# Designing a minibinder against a flavin reductase like protein

The target is a flavin reductase like domain-containing protein from Bacillales.

Target sequence: MGKFATGITVVTTTDADGKPQGMTVNAFTSLSLEPPMLLVCLDNKSSTLTHILESRKFCVHFLSEEQEAVSRAFARKGEADKFEGFPYFAGETGVPVLEGCLAYVECGLRKAVEGGDHQILLGDGLKLVVPSSGAGPLLFFGGKYGRLAEEAEAS

Starting binder: SNQLLIGLLAYSLENPEKQRDAHKEIYEEMLKIGMKPSEKLIEANEAFIAGDYEKARRLLDEIRAQ

Predicted complex (target, then binder):
């Protein structure tokens, strides 16, 4: 079950005032269901990382092929409100959860370790949701967004 | 179970000298919380931490071929 680990994700959290924060991640995300844990790598210089280290919680969203606009918006740097125009709700942990994704995992931060120019975050998976959707994953390769051409035969 | 650690090892092997210490810290935390990797995956991670990246890569490839 590696389909979520090969696609684009968005990681969200709250700042100290409870306002939503988030960023697109394409470096590394890996999920375990037993035990429920997740690894994600965030750029050392991201403001979202700083807020996760303070809040100790985050949500990882595995984006669908229909969510290129979300991926582009959350890849932007700067202070613009990335969430404007993208429906979200507060999850069980209070972190923002973006609508329309293939799956999302609300996580508690267990450990953060610097490796190179990224932080590796190990999270406890507190809630996993896989909405009933037939959409495929959003992919990024060769500097371009993509999708699977057709339904792939399951191995 | 093994998928998380397989993924971490593959990630670390892309830049092993920069990732070895971070990999070790995360790996040890995973063991501490009760994850139980296969014997071959344990061997691969120990090889990586010891700096034998060729052995770690070979063992990882064998695990993935299963």
């Amino acid at each position: 079950m590696g389909k979520f680990a090969t696609g684009i994700t968005v990681v969200t959290t709250t700042d100290a005032d409870g306002k939503p924060q988030g960023m697109t991640v394409n470096a590394f995300t890996s999920l375990s269901l037993e035990p429920p844990m997740l690894l994600v790598c965030l750029d050392n210089k991201s403001s979202t990382l700083t807020h996760i280290l303070e809040s100790r919680k985050f949500c990882v969203h595995f984006l669908s092929e229909e969510q290129e606009a979300v991926s582009r918006a959350f890849a932007r740097k700067g202070e613009a409100d990335k969430f404007e125009g993208f429906p979200y709700f507060a999850g069980e942990t209070g972190v923002p959860v973006l609508e329309g994704c293939l799956a999302y995992v609300e996580c508690g931060l267990r450990k953060a370790v610097e490796g190179g120019d990224h932080q590796i975050l190990l999270g406890d998976g507190l809630k996993l949701v896989v909405p009933s959707s037939g959409a495929g994953p959003l992919l990024f390769f060769g500097g371009k967004y993509g999708r699977l051409a057709e339904e792939a035969e399951a191995s | 179970s093994n998928q998380l650690l397989i993924g971490l090892l593959a990630y670390s092997l892309e830049n092993p000298e920069k990732q070895r210490d971070a990999h070790k810290e995360i790996y040890e935390e995973m063991l501490k919380i009760g994850m139980k990797p296969s014997e071959k995956l344990i061997e691969a991670n120990e090889a990586f931490i010891a700096g034998d990246y060729e052995k770690a890569r070979r063992l990882l490839d064998e695990i993935r071929a299963q």

All structures here, and all verdicts on whether binding rises, falls or holds, are computed rather than measured.

## Leu4→Gln + Glu25→Ala + Glu29→Trp + Met30→His

Do these binder replacements preserve the affinity of the reference, the best design so far (here, the starting binder)?

Prediction: No, affinity drops sharply.

No reliable pose emerges. In the reference, binder Leu4 nestles against target residues 30–32, Leu38 and Leu39, and Met30 against target Leu39 and Leu122. Glu25 and Glu29 form salt bridges with target Lys111 and Arg110, respectively. This design removes both charges and makes both hydrophobic anchors polar, so no single cause stands out.

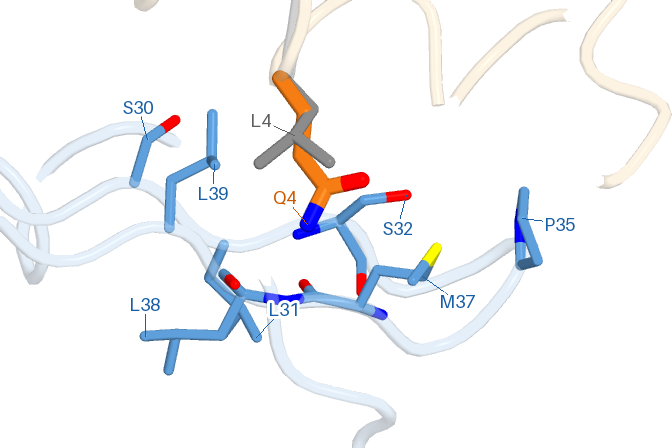
Leu4→Gln overlaid on the reference pose near target Ser30, Leu38 and Leu39, with the old side chain gray, the new orange and target residues blue. Each close-up shows one of several predicted models, with close polar atoms joined by dashes; the text follows the consensus of the predictions, so the two can differ.

## Leu4→Lys + Gly7→Ala + Ala22→Asn + Ile26→Thr

Would we regret ordering this design?

Prediction: Probably; binding gets much worse.

Its placement is uncertain. Binder Gly7 and Ala22 only graze the target, but Ile26 rests on target Val113 and Ile120. A smaller, polar threonine there and a charge at position 4 may weaken both binding helices.

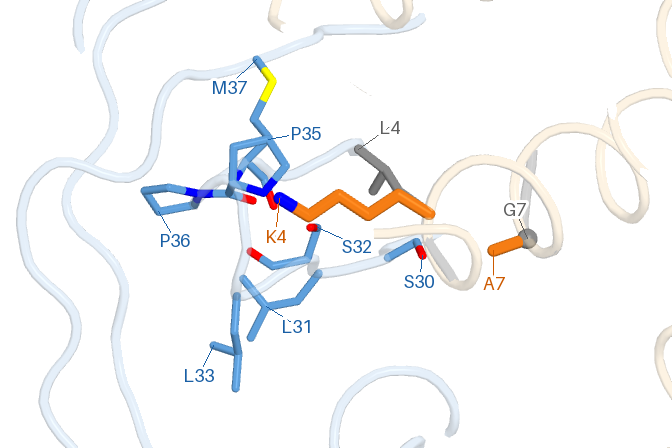
Leu4→Lys + Gly7→Ala overlaid on the reference pose near target Ser30, Leu31 and Ser32.

## Leu4→Lys + Lys18→Arg

Does this variant bind less or more avidly than the reference?

Prediction: Far less avidly.

Again, no dependable complex forms. Binder Lys18 merely brushes target Gly115 and Gly116, and arginine keeps its charge. Suspicion therefore falls on Lys4, whose charge would be costly to bury among the target's leucines.

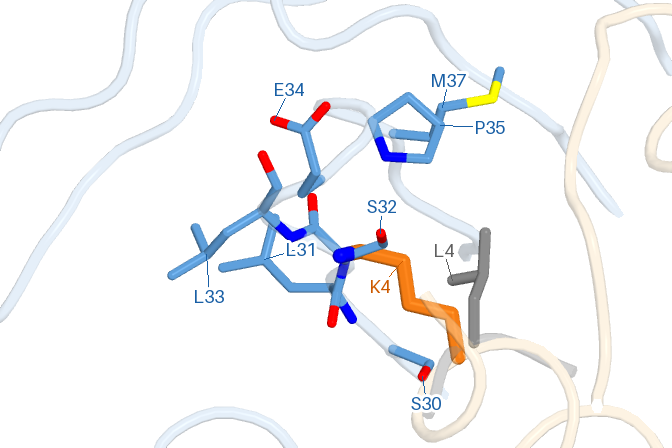
Leu4→Lys overlaid on the reference pose near target Leu31, Ser32 and Met37.

## Tyr11→Phe + Ala22→Leu + Glu29→Tyr + Ile33→Trp

Does this design gain or lose affinity?

Prediction: It loses a great deal.

The pose is unresolved. In the reference, binder Tyr11 lies against target Phe28, Cys41 and Ile120, and Ile33 against target Met37 and Arg110. Phenylalanine keeps the ring, but three larger side chains may crowd the second helix, and Tyr29 cannot form a salt bridge.

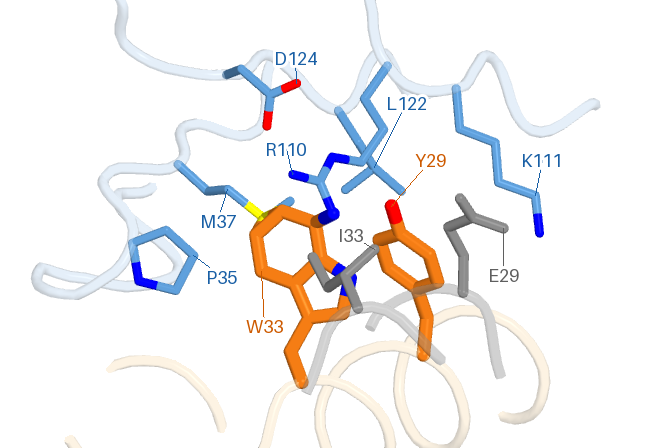
Glu29→Tyr + Ile33→Trp beside target Met37, Arg110 and Leu122.

## Gln19→Leu + Glu25→Phe

With these replacements, would you call the binder stronger or weaker?

Prediction: Much weaker.

No convincing pose is found. Leucine cannot reproduce binder Gln19's hydrogen bond to the backbone of target Gly115, nor phenylalanine the salt bridge to target Lys111. Extra hydrophobic surface seems a poor substitute for these polar pairings.

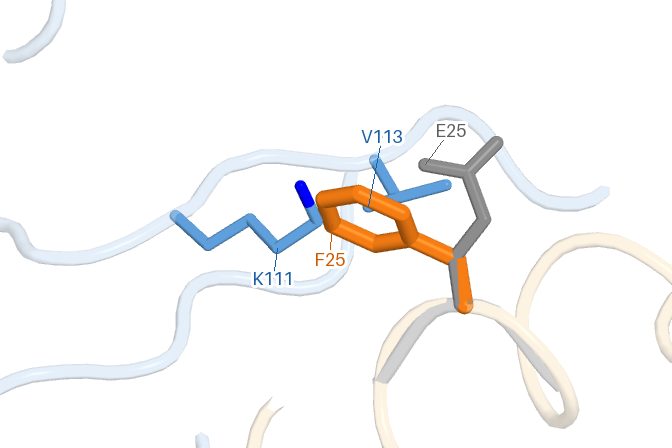
Glu25→Phe overlaid on the reference pose beside target Lys111 and Val113.

## Ser1→Tyr + Leu8→Trp + Lys18→Leu + Ile33→Trp

What happens to complex formation?

Prediction: It is strongly disfavoured.

Binder Trp33 reaches more of the target, and Leu18 settles against target Gly116. However, Tyr1 loses Ser1's backbone hydrogen bonds to target Ser32 and Glu34, and Trp8 trades target Phe28 for Ile120. Binder Leu4 also lets go of target Leu31 and Leu38, and Gln19's hydrogen bond disappears. The added bulk may unseat existing anchors.

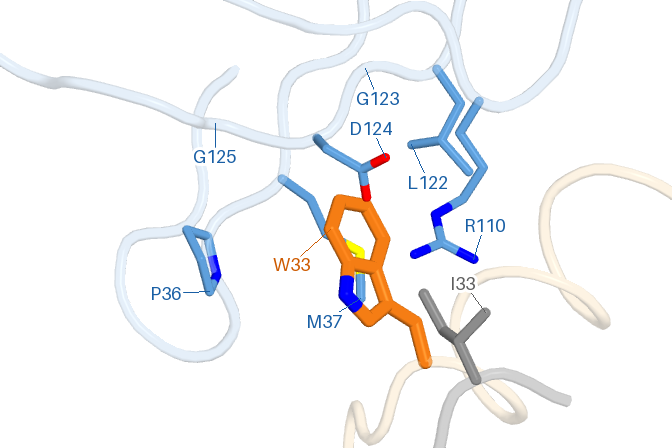
Ile33→Trp beside target Met37, Arg110, Leu122 and Asp124.

## Leu4→Ile + Ile26→Asn + Glu29→Arg + Ile33→Lys

Does affinity survive these replacements?

Prediction: No, it falls steeply.

The binder docks differently. Ile4 makes no lasting contact, Asn26 hydrogen-bonds to the backbone of target Tyr88, and Arg29 pairs with target Asp81. Positive charges at binder positions 29 and 33 would face target Arg110 at the original site, which may explain the move.

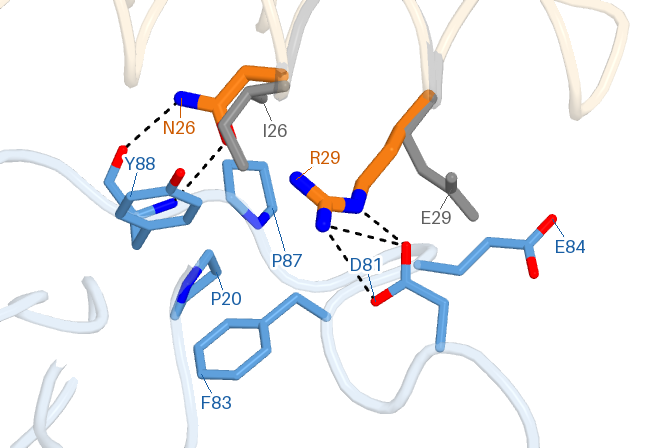
Glu29→Arg + Ile26→Asn, with the two designs overlaid, near target Asp81, Phe83, Pro87 and Tyr88.

## Leu4→Gly + Glu25→Gln

Is this an order we would regret?

Prediction: Probably; binding is far poorer.

No trustworthy pose remains. Glycine strips away binder Leu4's packing and tends to loosen helices, while glutamine removes the charge facing target Lys111. Either could be responsible.

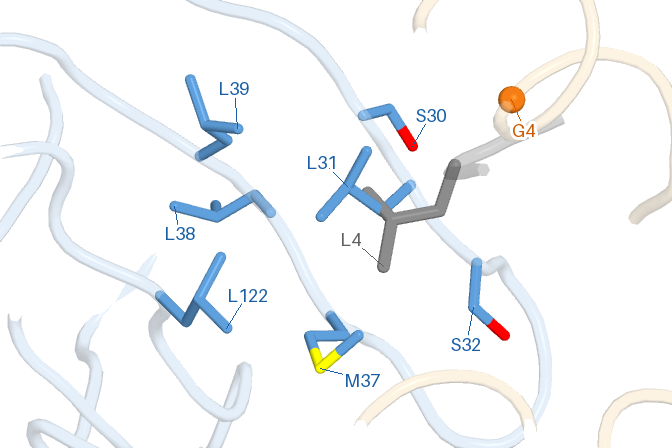
Leu4→Gly beside target Ser30, Leu38 and Leu39.

## Leu4→Met

Is the target bound less or more avidly?

Prediction: More avidly.

Binder Met4 keeps all of leucine's partners and adds target Met37. Being hydrophobic, long and unbranched, it probably follows this surface more closely. This design becomes the reference.

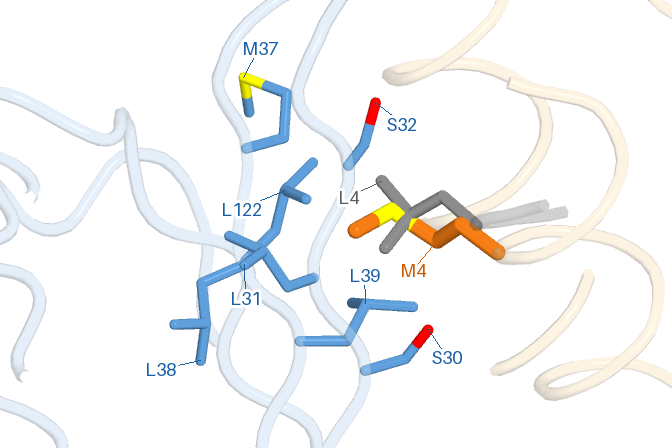
Leu4→Met beside target Met37, Leu38 and Leu39.

## Leu8→Tyr + Ile63→Val

Is affinity gained or lost here?

Prediction: It is gained.

Binder Tyr8 touches target Phe28, Leu39 and Ile120, just as leucine does in the reference, so the contacts alone do not explain the gain. Its ring may fit them better. Position 63, on the fourth helix, stays clear of the target, though an indirect effect is possible. Both replacements carry forward.

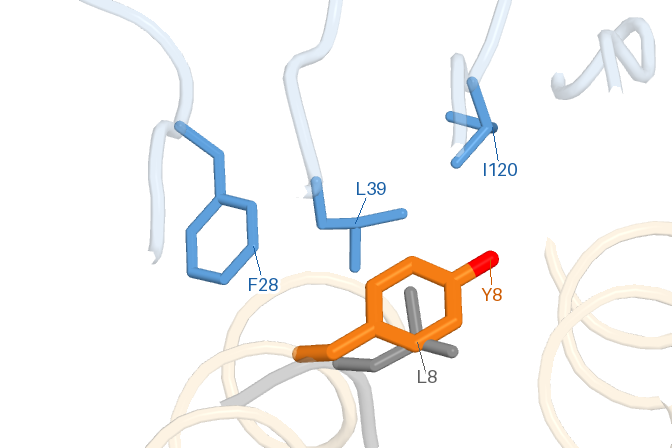
Leu8→Tyr beside target Phe28, Leu39 and Ile120.

## Gln3→Asn + Tyr11→Glu + Ile26→Val + Arg64→Val

Do these replacements make a stronger or weaker binder?

Prediction: A far weaker one.

Binder Glu11 keeps target Phe28 but loses Cys41 and Ile120, and binder Lys18 and Gln19 lose their hold on the target's glycine loop. Val26 retains its partners and adds target Leu122, while positions 3 and 64 make no stable contact. A charge on the hydrophobic patch at position 11 is the likeliest problem.

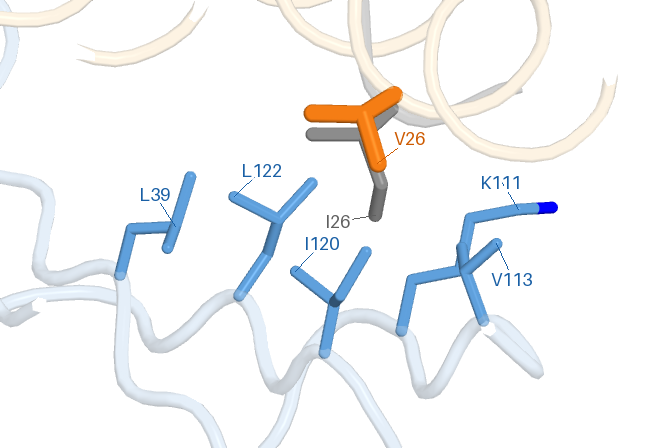
Ile26→Val beside target Val113, Ile120 and Leu122.

## Glu14→Thr + Glu25→Asp + Met35→Glu + Arg64→Lys

How should complex formation respond?

Prediction: It is heavily disfavoured.

The binder cannot be placed reliably. Its positions 14 and 64 lie outside the reference interface. Asp25 keeps its charge but may be too short to reach target Lys111, and Glu35 puts a charge where methionine lies against target Pro35.

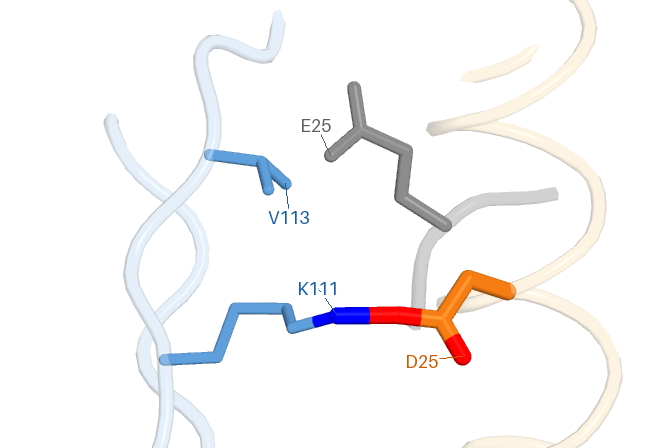
Glu25→Asp beside target Lys111 and Val113.

## Ser1→Trp + Met30→Gln

Is affinity left intact?

Prediction: No, it drops greatly.

There is no well-defined pose. Binder Ser1 now only skims target Ser32 and Glu34, and tryptophan may be too bulky there. Gln30 brings a polar amide toward target Leu39 and Leu122, which are poor partners for it.

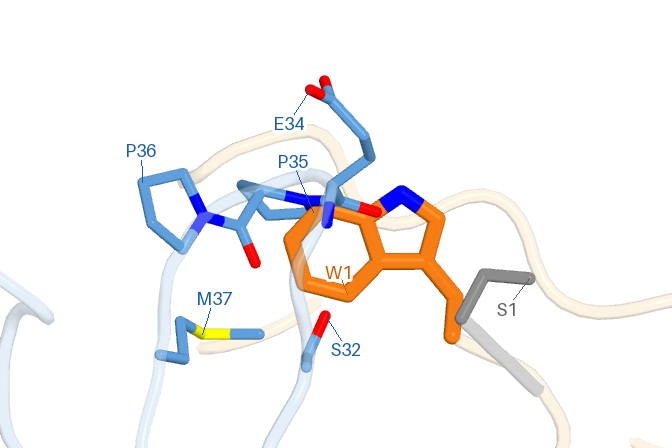
Ser1→Trp overlaid on the reference pose near target Ser32, Glu34 and Pro35.

## Ile26→Arg + Glu29→His

Would ordering this pair be a cause for regret?

Prediction: Probably; binding suffers badly.

Docking is inconclusive. Binder Arg26 would bring charge onto target Val113 and Ile120, while His29 gives up the negative charge paired with target Arg110. Both changes seem ill suited to a hydrophobic strand surface edged with positive residues.

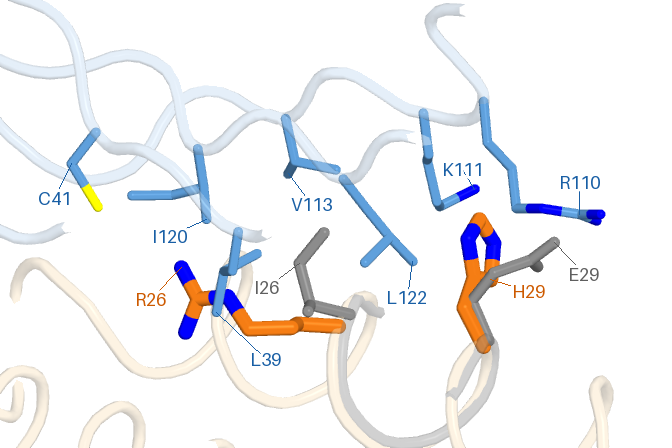
Glu29→His + Ile26→Arg overlaid on the reference pose near target Arg110, Val113 and Ile120.

## Gly7→Gln + Tyr11→Phe + Met30→Ala + Ile33→Gln

Would you expect less or more avid binding?

Prediction: More avid.

Where glycine hardly reaches the target, binder Gln7 lies against target Phe28 and hydrogen-bonds to Ser30. Gln33 keeps isoleucine's partners and adds a hydrogen bond to target Arg110. Phe11 holds target Phe28 and Cys41 but loses Ile120, and Ala30 only grazes target Leu122.

The new hydrogen bonds may outweigh the lost packing, though no replacement is isolated. Evidently Met30 is dispensable here, and Phe11, seen earlier in a losing design, is tolerated. All four enter the reference.

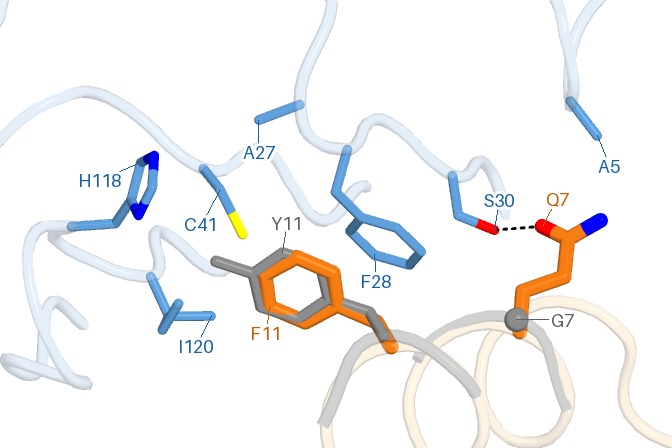
Tyr11→Phe + Gly7→Gln beside target Phe28, Ser30 and Cys41.

## Gln7→Thr + Gln19→Tyr + Ile26→Leu + Gln33→Arg

Does affinity rise or fall?

Prediction: It falls a long way.

The pose shifts, and the hydrogen bonds of all three binder glutamines vanish. Leu26 exchanges target Leu39 for Lys111. Arg33 gains a salt bridge with target Asp124 but sits near the like-charged Arg110, against which binder Glu29 no longer packs. The new bridge apparently cannot repay these losses.

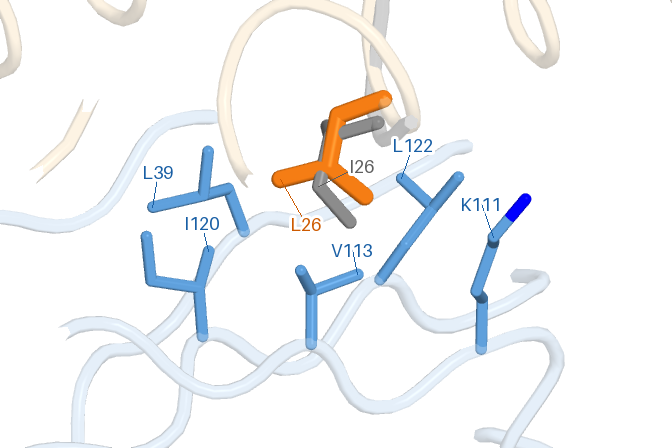
Ile26→Leu beside target Leu39, Lys111, Val113 and Ile120.

## What this target asks of a binder

The best design carries Leu4→Met + Gly7→Gln + Leu8→Tyr + Tyr11→Phe + Met30→Ala + Ile33→Gln + Ile63→Val. It is predicted to bind far better than the starting binder, with a confidently modelled interface.

Final binder: SNQMLIQYLAFSLENPEKQRDAHKEIYEEALKQGMKPSEKLIEANEAFIAGDYEKARRLLDEVRAQ

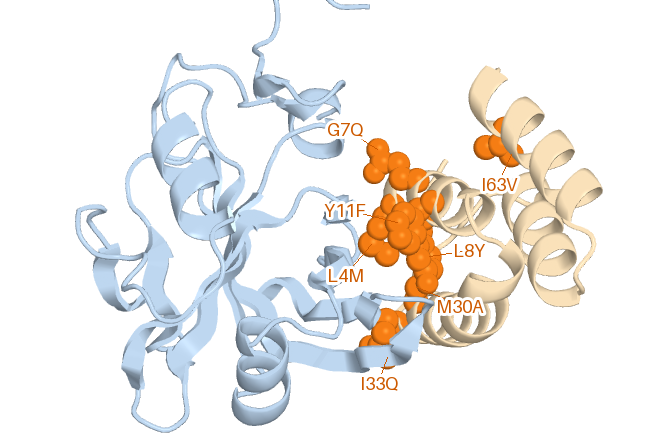
The whole final complex, with the target pale blue, the binder pale orange and side chains that differ from the start as orange spheres.

The predictions favor a hydrophobic centre built from the binder's first two helices. Position 4 suits a flexible methionine against target Met37, Leu38 and Leu39, the only replacement tested alone. Tyr8 and Phe11 supply rings around target Phe28, while Ile26 covers target Leu39, Val113 and Ile120. Position 30 can be small, and Met35 adds packing on target Pro35 and Met37.

Around that centre, they favor matched polar partners: binder Gln7 with target Ser30, Gln19 with the Gly115 backbone, Glu25 with Lys111, and Glu29 and Gln33 with Arg110.

On the evidence of combined replacements, they argue against charged or polar side chains at binder positions 4 and 26, a charge at 11, tryptophan at 1, 8 or 33, positive charge facing target Arg110, and giving up Gln19 or either bridging glutamate.